Target, the flagellar protein FliJ from Buchnera aphidicola: MMKIQNIYLKKNKTLNQLEILTSYKKEYIKKMHAEMISGISVHCLINYQSFIVMLDHIIQENLCVIENDTKIIKESIENLTKNHINLKTWTYLNAINKQRILKIKTIKEQSINDNYTQLKFLKKDAYFNVGNNESHNISEQYD

Starting binder, a 64-residue minibinder: PSEEEIEKTKRRVELIKILIPHLRNKEPGRLALNAAREFKDETDDDEFAAIFQELIDQIEDFLS

Structure prediction before any mutation:
């Protein structure tokens, strides 16, 4: 596949050719009109018209090439832009997911610490309560 | 030759170079040959005339 830079360089070359062709066509038509005023044979007029038709065909070919190259460049840029947006989206979602994982880990650590503190408090009360010795099952816990 | 004449000649040379590949797909190259000969006759500079003669020779070779 041709690089987008190579297509751009081709388009610029075609634009330069188009400028040369259109500029000369303008000069040539002025020359034809000047000769028509001073007198021109039918043979000479036919030659002028034939050359103008040839120039117009080549100009039209260059315009078609430019249009096609412009379309290819546009499609290539749209594909690059789409891929860039997809990468940004994936990076953003991954960062959000990492933050969610860290938040869940922090909540679990906080909950474990709170349970440990509460368990210490319950053990302290059990020293002062002679008749009530229930152990709490903490291990599930926490699923 | 003046800057204007040099630039004009460069553009005419490029025009003929643009026309040469299209001669096979269009009418006979007689019209392009006439343009190159006219450009040669219009210049007073011997070096420019030689450049146009080389293009005339290329057109004639291409059409042969």
């Amino acid at each position: 596949m041709m690089k987008i830079q190579n297509i751009y360089l081709k388009k610029n070359k075609t634009l330069n050719q188009l400028e040369i062709l259109t500029s000369y066509k303008k000069e040539y038509i002025k020359k034809m009109h000047a000769e028509m005023i001073s007198g021109i044979s039918v043979h000479c007029l036919i030659n002028y018209q034939s050359f103008i038709v040839m120039l117009d065909h080549i100009i039209q070919e260059n315009l078609c090439v430019i249009e096609n190259d412009t379309k290819i460049i546009k499609e290539s840029i749209e594909n690059l832009t789409k891929n860039h947006i997809n990468l940004k989206t994936w990076t953003y979602l991954n960062a959000i997911n990492k933050q969610r994982i860290l938040k869940i880990k922090t909540i679990k650590e906080q909950s474990i610490n709170d349970n440990y503190t509460q368990l210490k408090f319950l053990k302290k009360d059990a020293y002062f309560n002679v008749g009530n010795n229930e152990s709490h099952n903490i291990s599930e816990q926490y699923d | 030759p003046s800057e204007e004449e040099i630039e004009k000649t460069k553009r005419r040379v490029e025009l003929i170079k643009i026309l040469i590949p299209h001669l096979r797909n269009k009418e006979p190259g007689r019209l392009a040959l006439n343009a190159a000969r006219e450009f040669k006759d219009e210049t007073d500079d011997d070096e420019f005339a030689a450049i146009f003669q080389e293009l005339i020779d290329q057109i004639e070779d291409f059409l042969s």

The site lay on a helical surface of FliJ. Its nonpolar and aromatic residues included I20, L21, Y24, F51, M54, L55 and I58, accompanied by the polar Q17, S23, N47 and S50 and the charged E19, K31 and E61. All structures and binding outcomes described here were computed, and none was measured.

The starting binder presented two helices. From the first, E14, L15 and I18 gathered around target I20, L19 lay against target F51 and M54, H22 touched target I58, and R11 made polar contacts with target E19 and S23. From the second, L31 rested on target S50 and F51, F39 met target Y24, and E38 paired with target K31. Each trial made one mutation in the parent sequence, meaning the best design up to that point.

## Trial 1: Position 26

Changing K to N at position 26 was strongly disfavored by the calculation. K26, in the binder's second helix, had no persistent contact with the target, yet the variant could not be placed on FliJ with confidence. The contacts offered no explanation, although asparagine's weaker preference for helices may have mattered. The lysine was kept.

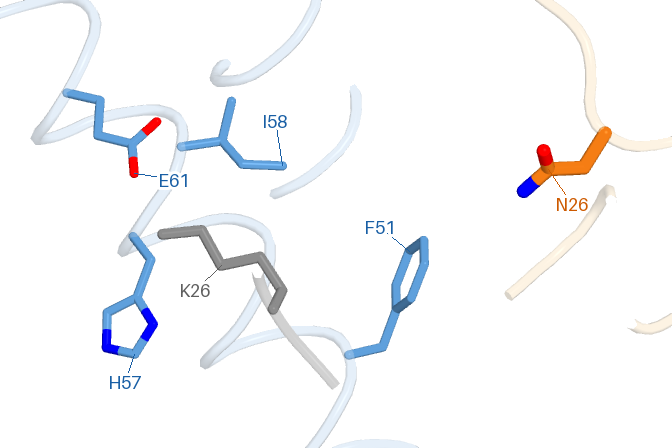
K to N at position 26, laid onto the parent's pose near target F51, H57, I58 and E61, with the old side chain gray, the new one orange and target residues blue. The close-ups each come from a single predicted structure, whose polar contacts are dashed; the text goes by what most predictions agree on, which may be fewer bonds.

## Trial 2: Position 41

With D to A at position 41, the binder was predicted to bind far better. Neither residue made steady contact with the target from this part of the second helix, but the binder shifted on FliJ. The benefit was therefore probably indirect: alanine suits a helix much better than aspartate and may have steadied the segment bearing E38 and F39. This variant became the parent sequence.

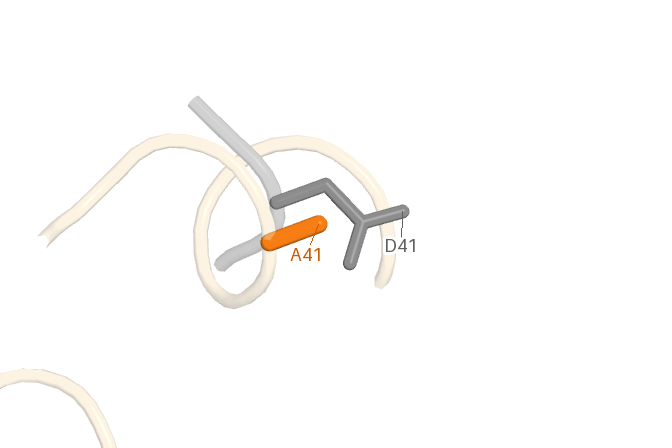
D to A at position 41, with no target residue close enough to be drawn.

## Trial 3: Position 18

Predicted affinity fell sharply on mutating I to Y at position 18. From the first helix, the isoleucine had nestled against target Q17, I20 and L21, whereas the tyrosine variant had no reliable bound arrangement. A long, rigid ring tipped with a hydroxyl may have been a poor fit for a patch suited to a compact aliphatic group. I18 stayed.

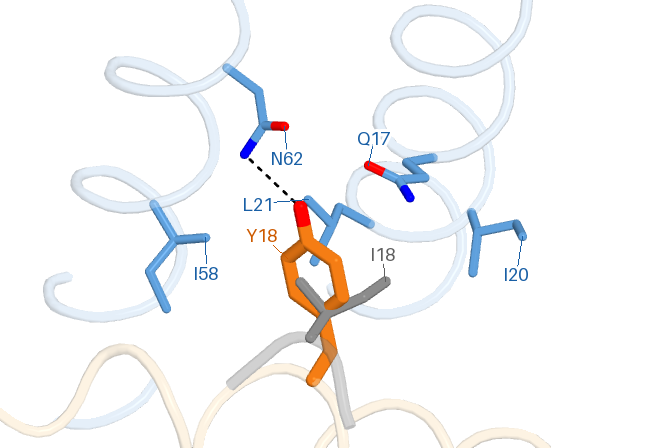
I to Y at position 18, with target Q17, I20, L21, I58 and N62.

## Trial 4: Position 35

The mutation of A to V at position 35 was predicted to stabilize the complex. Both residues touched target F51 from the second helix, so the partner was unchanged. Valine's additional methyl groups plausibly filled the space beside the aromatic ring more fully, burying more nonpolar surface. V35 joined A41 in the parent sequence.

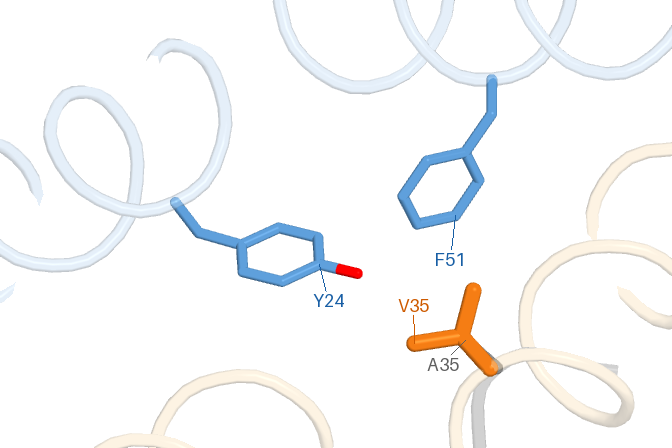
A to V at position 35, with target Y24 and F51.

## Trial 5: Position 15

Replacing L with F at position 15 left predicted affinity about the same. The leucine, in the first helix, lay against target I20 and Y24; the phenylalanine kept those partners and also reached L21, F51 and L55. Elsewhere, binder V35 gained contact with target Y28, but binder E38 lost its salt bridge to target K31. The gains and the loss may have offset each other, and the broader contact brought no clear advantage. L15 was retained.

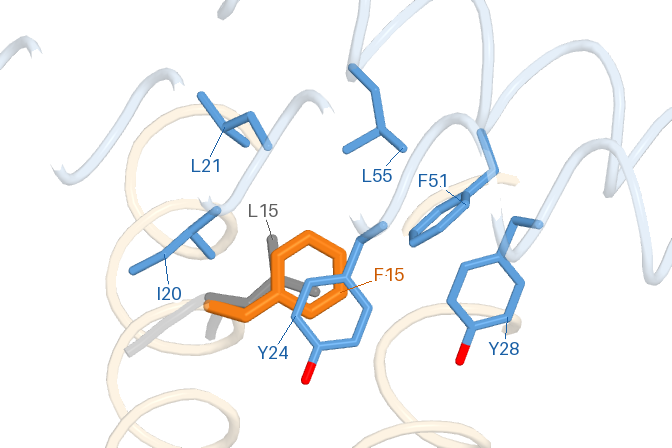
L to F at position 15, with target I20, L21, Y24, Y28, F51 and L55.

## Trial 6: Position 11

The calculation was largely indifferent to R to K at position 11. The arginine, in the first helix, formed a salt bridge with target E19 and a hydrogen bond with target S23. Lysine preserved only the salt bridge, suggesting that the hydrogen bond added little while the charges remained paired. The parent sequence kept R11.

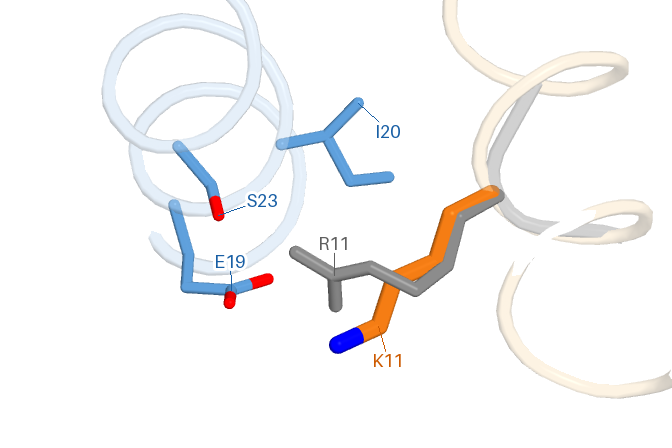
R to K at position 11, with target E19, I20 and S23.

## Trial 7: Position 38

The variant with E to F at position 38 was predicted to bind much worse. The glutamate had reached from the second helix to form a salt bridge with target K31, and with phenylalanine no dependable complex emerged. Because that bridge had disappeared in trial 5 without a net penalty, its loss may not have been the whole cause; a bulky nonpolar ring probably also suited this charged spot poorly. The mutation was discarded.

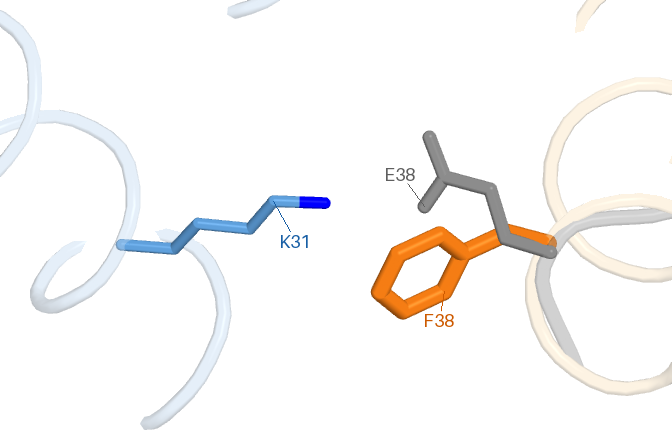
E to F at position 38, laid onto the parent's pose beside target K31.

## Trial 8: Position 24

Mutating R to K at position 24 made little difference to predicted affinity. The arginine, in the loop between the two binder helices, only grazed target E61, and the lysine had no lasting target contact. That glancing touch appeared to be worth little, and R24 remained in place.

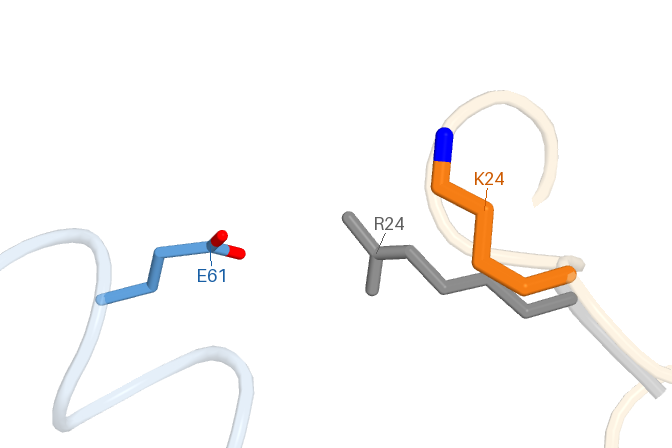
R to K at position 24, with target E61.

## Trial 9: Position 27

The substitution of E to D at position 27 was predicted to destabilize the complex severely. E27, early in the second helix, merely brushed target N47, but the aspartate variant's placement was uncertain. So faint a contact did not account for the result. With the charge conserved, aspartate's shorter reach or lower helix propensity might have been responsible. E27 was kept.

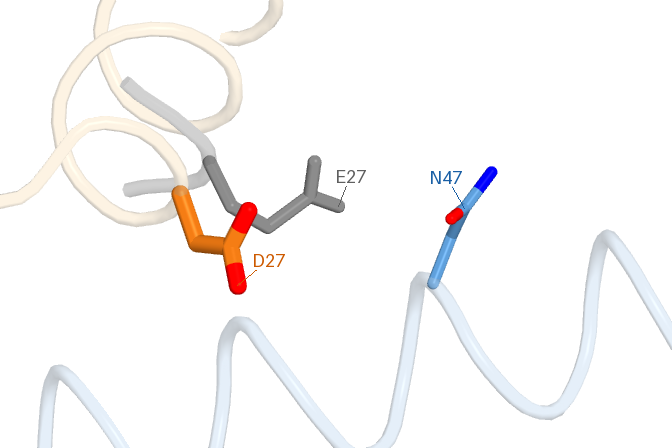
E to D at position 27, with target N47.

## Trial 10: Position 39

Predicted affinity was far lower with F to M at position 39. The phenylalanine, in the second helix, had rested against target Y24, while methionine yielded no trustworthy binding geometry. Methionine is also hydrophobic, but its flexible chain presumably could not replace the broad, flat face of a ring. F39 stayed in the parent sequence.

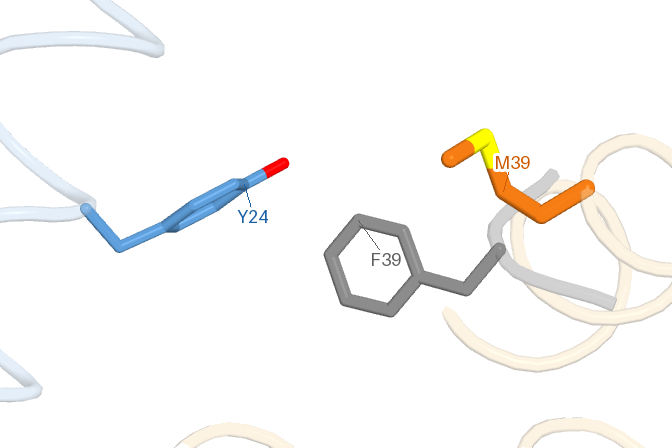
F to M at position 39, laid onto the parent's pose beside target Y24.

## Trial 11: Position 24

With R to Y at position 24, the binder was predicted to bind about as well as its parent. Like the arginine, the tyrosine only skimmed target E61. This loop position evidently needed no positive charge and had room for a ring, but the mutation offered no gain and was not adopted.

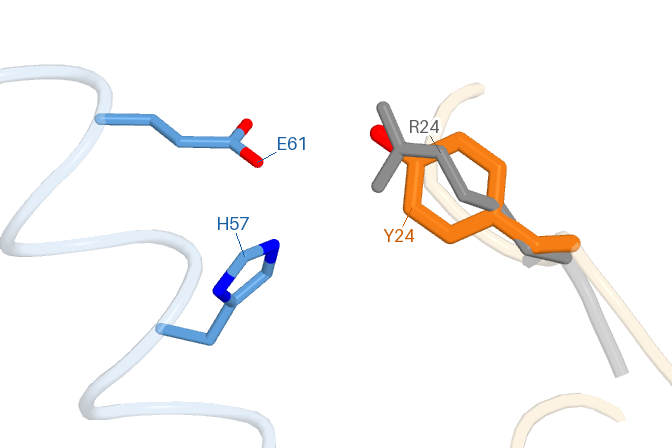
R to Y at position 24, with target H57 and E61.

## Trial 12: Position 31

The calculation heavily disfavored L to N at position 31. The leucine, in the second helix, lay across target N47, S50 and F51, whereas asparagine scarcely reached F51. The binder moved, and its R30 now hydrogen-bonded to target Y24 and leaned on Y28 and F51. Meanwhile, binder L19 left target M54 and binder H22 lost a hydrogen bond that the parent made to target E61. A short polar side chain apparently could not cover F51 well enough to hold the arrangement. L31 was retained.

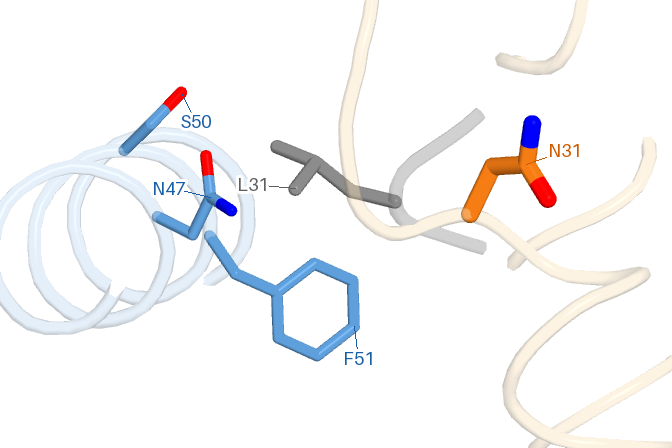
L to N at position 31, with target N47, S50 and F51.

## Trial 13: Position 24

Introducing R to E at position 24 decreased predicted affinity greatly. The arginine's light touch on target E61 gave way to a variant with no well-defined position on FliJ. Since lysine and neutral tyrosine had both been tolerated, the likely problem was the new negative charge, which could repel E61. The parent sequence was unchanged.

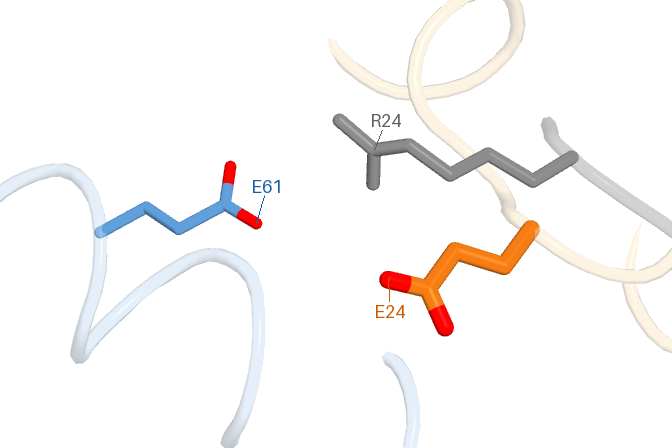
R to E at position 24, laid onto the parent's pose near target E61.

## Trial 14: Position 31

Predicted affinity held roughly level after L to R at position 31. In place of leucine's contacts with target N47, S50 and F51, arginine lay against Y28, Y48 and F51 and hydrogen-bonded to Y28. Binder L19 lost touch with target M54, as did binder V35 with target F51. Unlike asparagine, arginine has a long hydrocarbon stem that could still cover F51, and its new contacts may have balanced the losses. Leucine was kept.

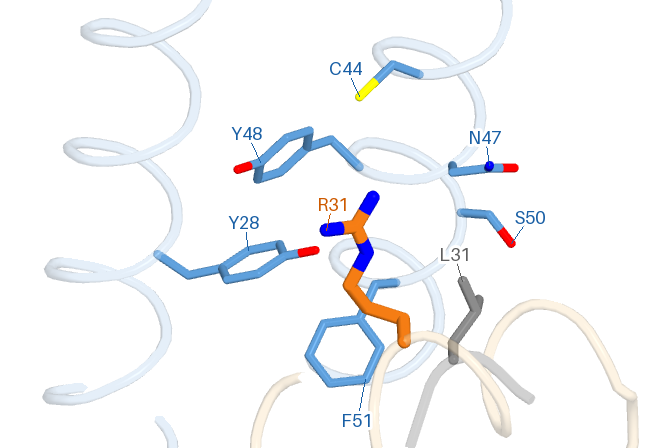
L to R at position 31, with target Y28, C44, N47, Y48, S50 and F51.

## Trial 15: Position 39

The mutation of F to Y at position 39 was predicted to weaken binding greatly. The phenylalanine had sat firmly on target Y24, but the tyrosine hardly met it. Binder L19 also lost target F51 and M54, and binder L31 lost target N47. The added hydroxyl may have been hard to accommodate, displacing the ring and loosening the wider interface. Together with the methionine result, this suggested a need for both the shape and the nonpolar character of F39, which was retained.

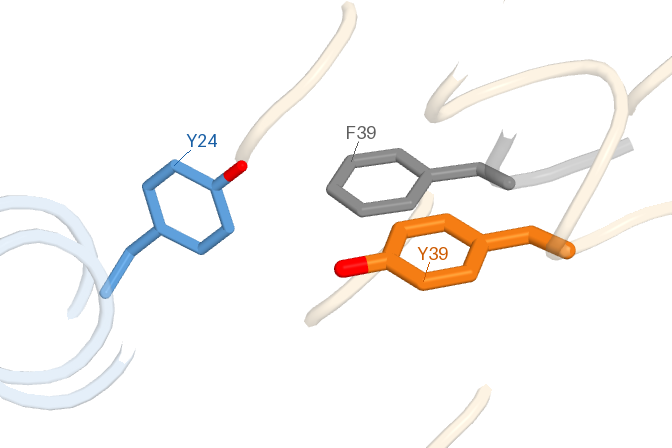
F to Y at position 39, with target Y24.

## Trial 16: Position 35

With V to D at position 35, the binder was predicted to bind far worse. Valine had pressed against target F51, and the aspartate variant could not be confidently positioned. Burying a carboxylate against a nonpolar ring strips away its water without supplying a partner, a likely cost at a position where alanine had served and valine had done better. V35 stayed.

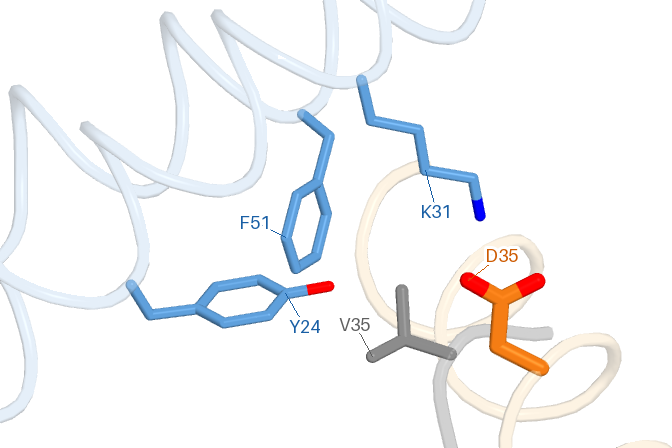
V to D at position 35, laid onto the parent's pose with target Y24, K31 and F51.

## Trial 17: Position 22

Exchanging H for W at position 22 lowered predicted affinity by a wide margin. The histidine, late in the first helix, rested on target I58 and hydrogen-bonded to E61. Tryptophan touched both but made no such hydrogen bond. The binder also shifted, pulling its L19 and P28 away from target M54. The larger ring probably disturbed the neighboring packing as well as sacrificing the polar contact. H22 was kept.

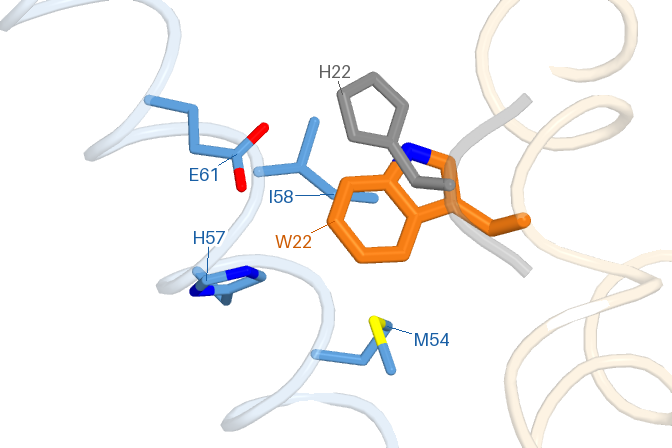
H to W at position 22, with target M54, H57, I58 and E61.

## The resulting design

The best design carried D to A at position 41 and A to V at position 35. It was predicted to bind far better than the starting binder, with a confidently modelled interface.

Final sequence: PSEEEIEKTKRRVELIKILIPHLRNKEPGRLALNVAREFKAETDDDEFAAIFQELIDQIEDFLS

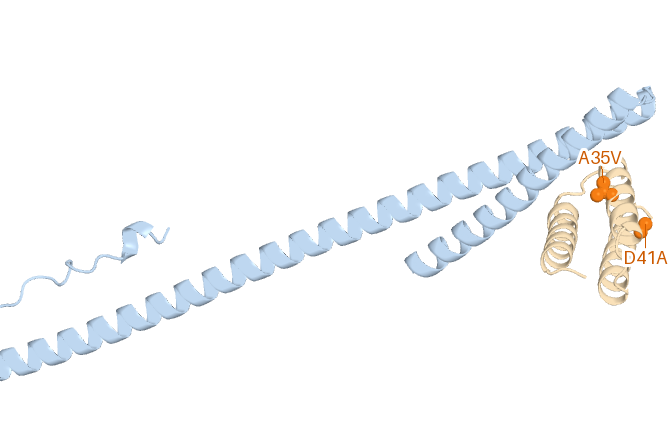
The whole final complex, with the target pale blue, the binder pale orange and the side chains that differ from the start as orange spheres.

The predictions favored a closely fitted nonpolar core. Binder L15 and I18 covered the patch around target I20, while L19, L31 and V35 surrounded target F51, and L19 and P28 met target M54. Position 18 preferred isoleucine to tyrosine, and position 35 a small branched hydrophobe. Position 39 called for phenylalanine against target Y24. There was more latitude at position 15, which accepted leucine or phenylalanine, and at position 31, where leucine or arginine was long enough to cover F51.

Around that core, the calculation favored histidine at position 22 and glutamate at position 38, facing target E61 and K31 respectively, and accepted either arginine or lysine at position 11 opposite target E19. It disfavored acidic residues at positions 24 and 35, a short polar residue at 31, and bulky rings at 18, 22 and 38. Positions with little or no target contact also mattered: the predictions preferred lysine at 26, glutamate at 27 and alanine at 41, each a better helix former than the alternative it was compared with.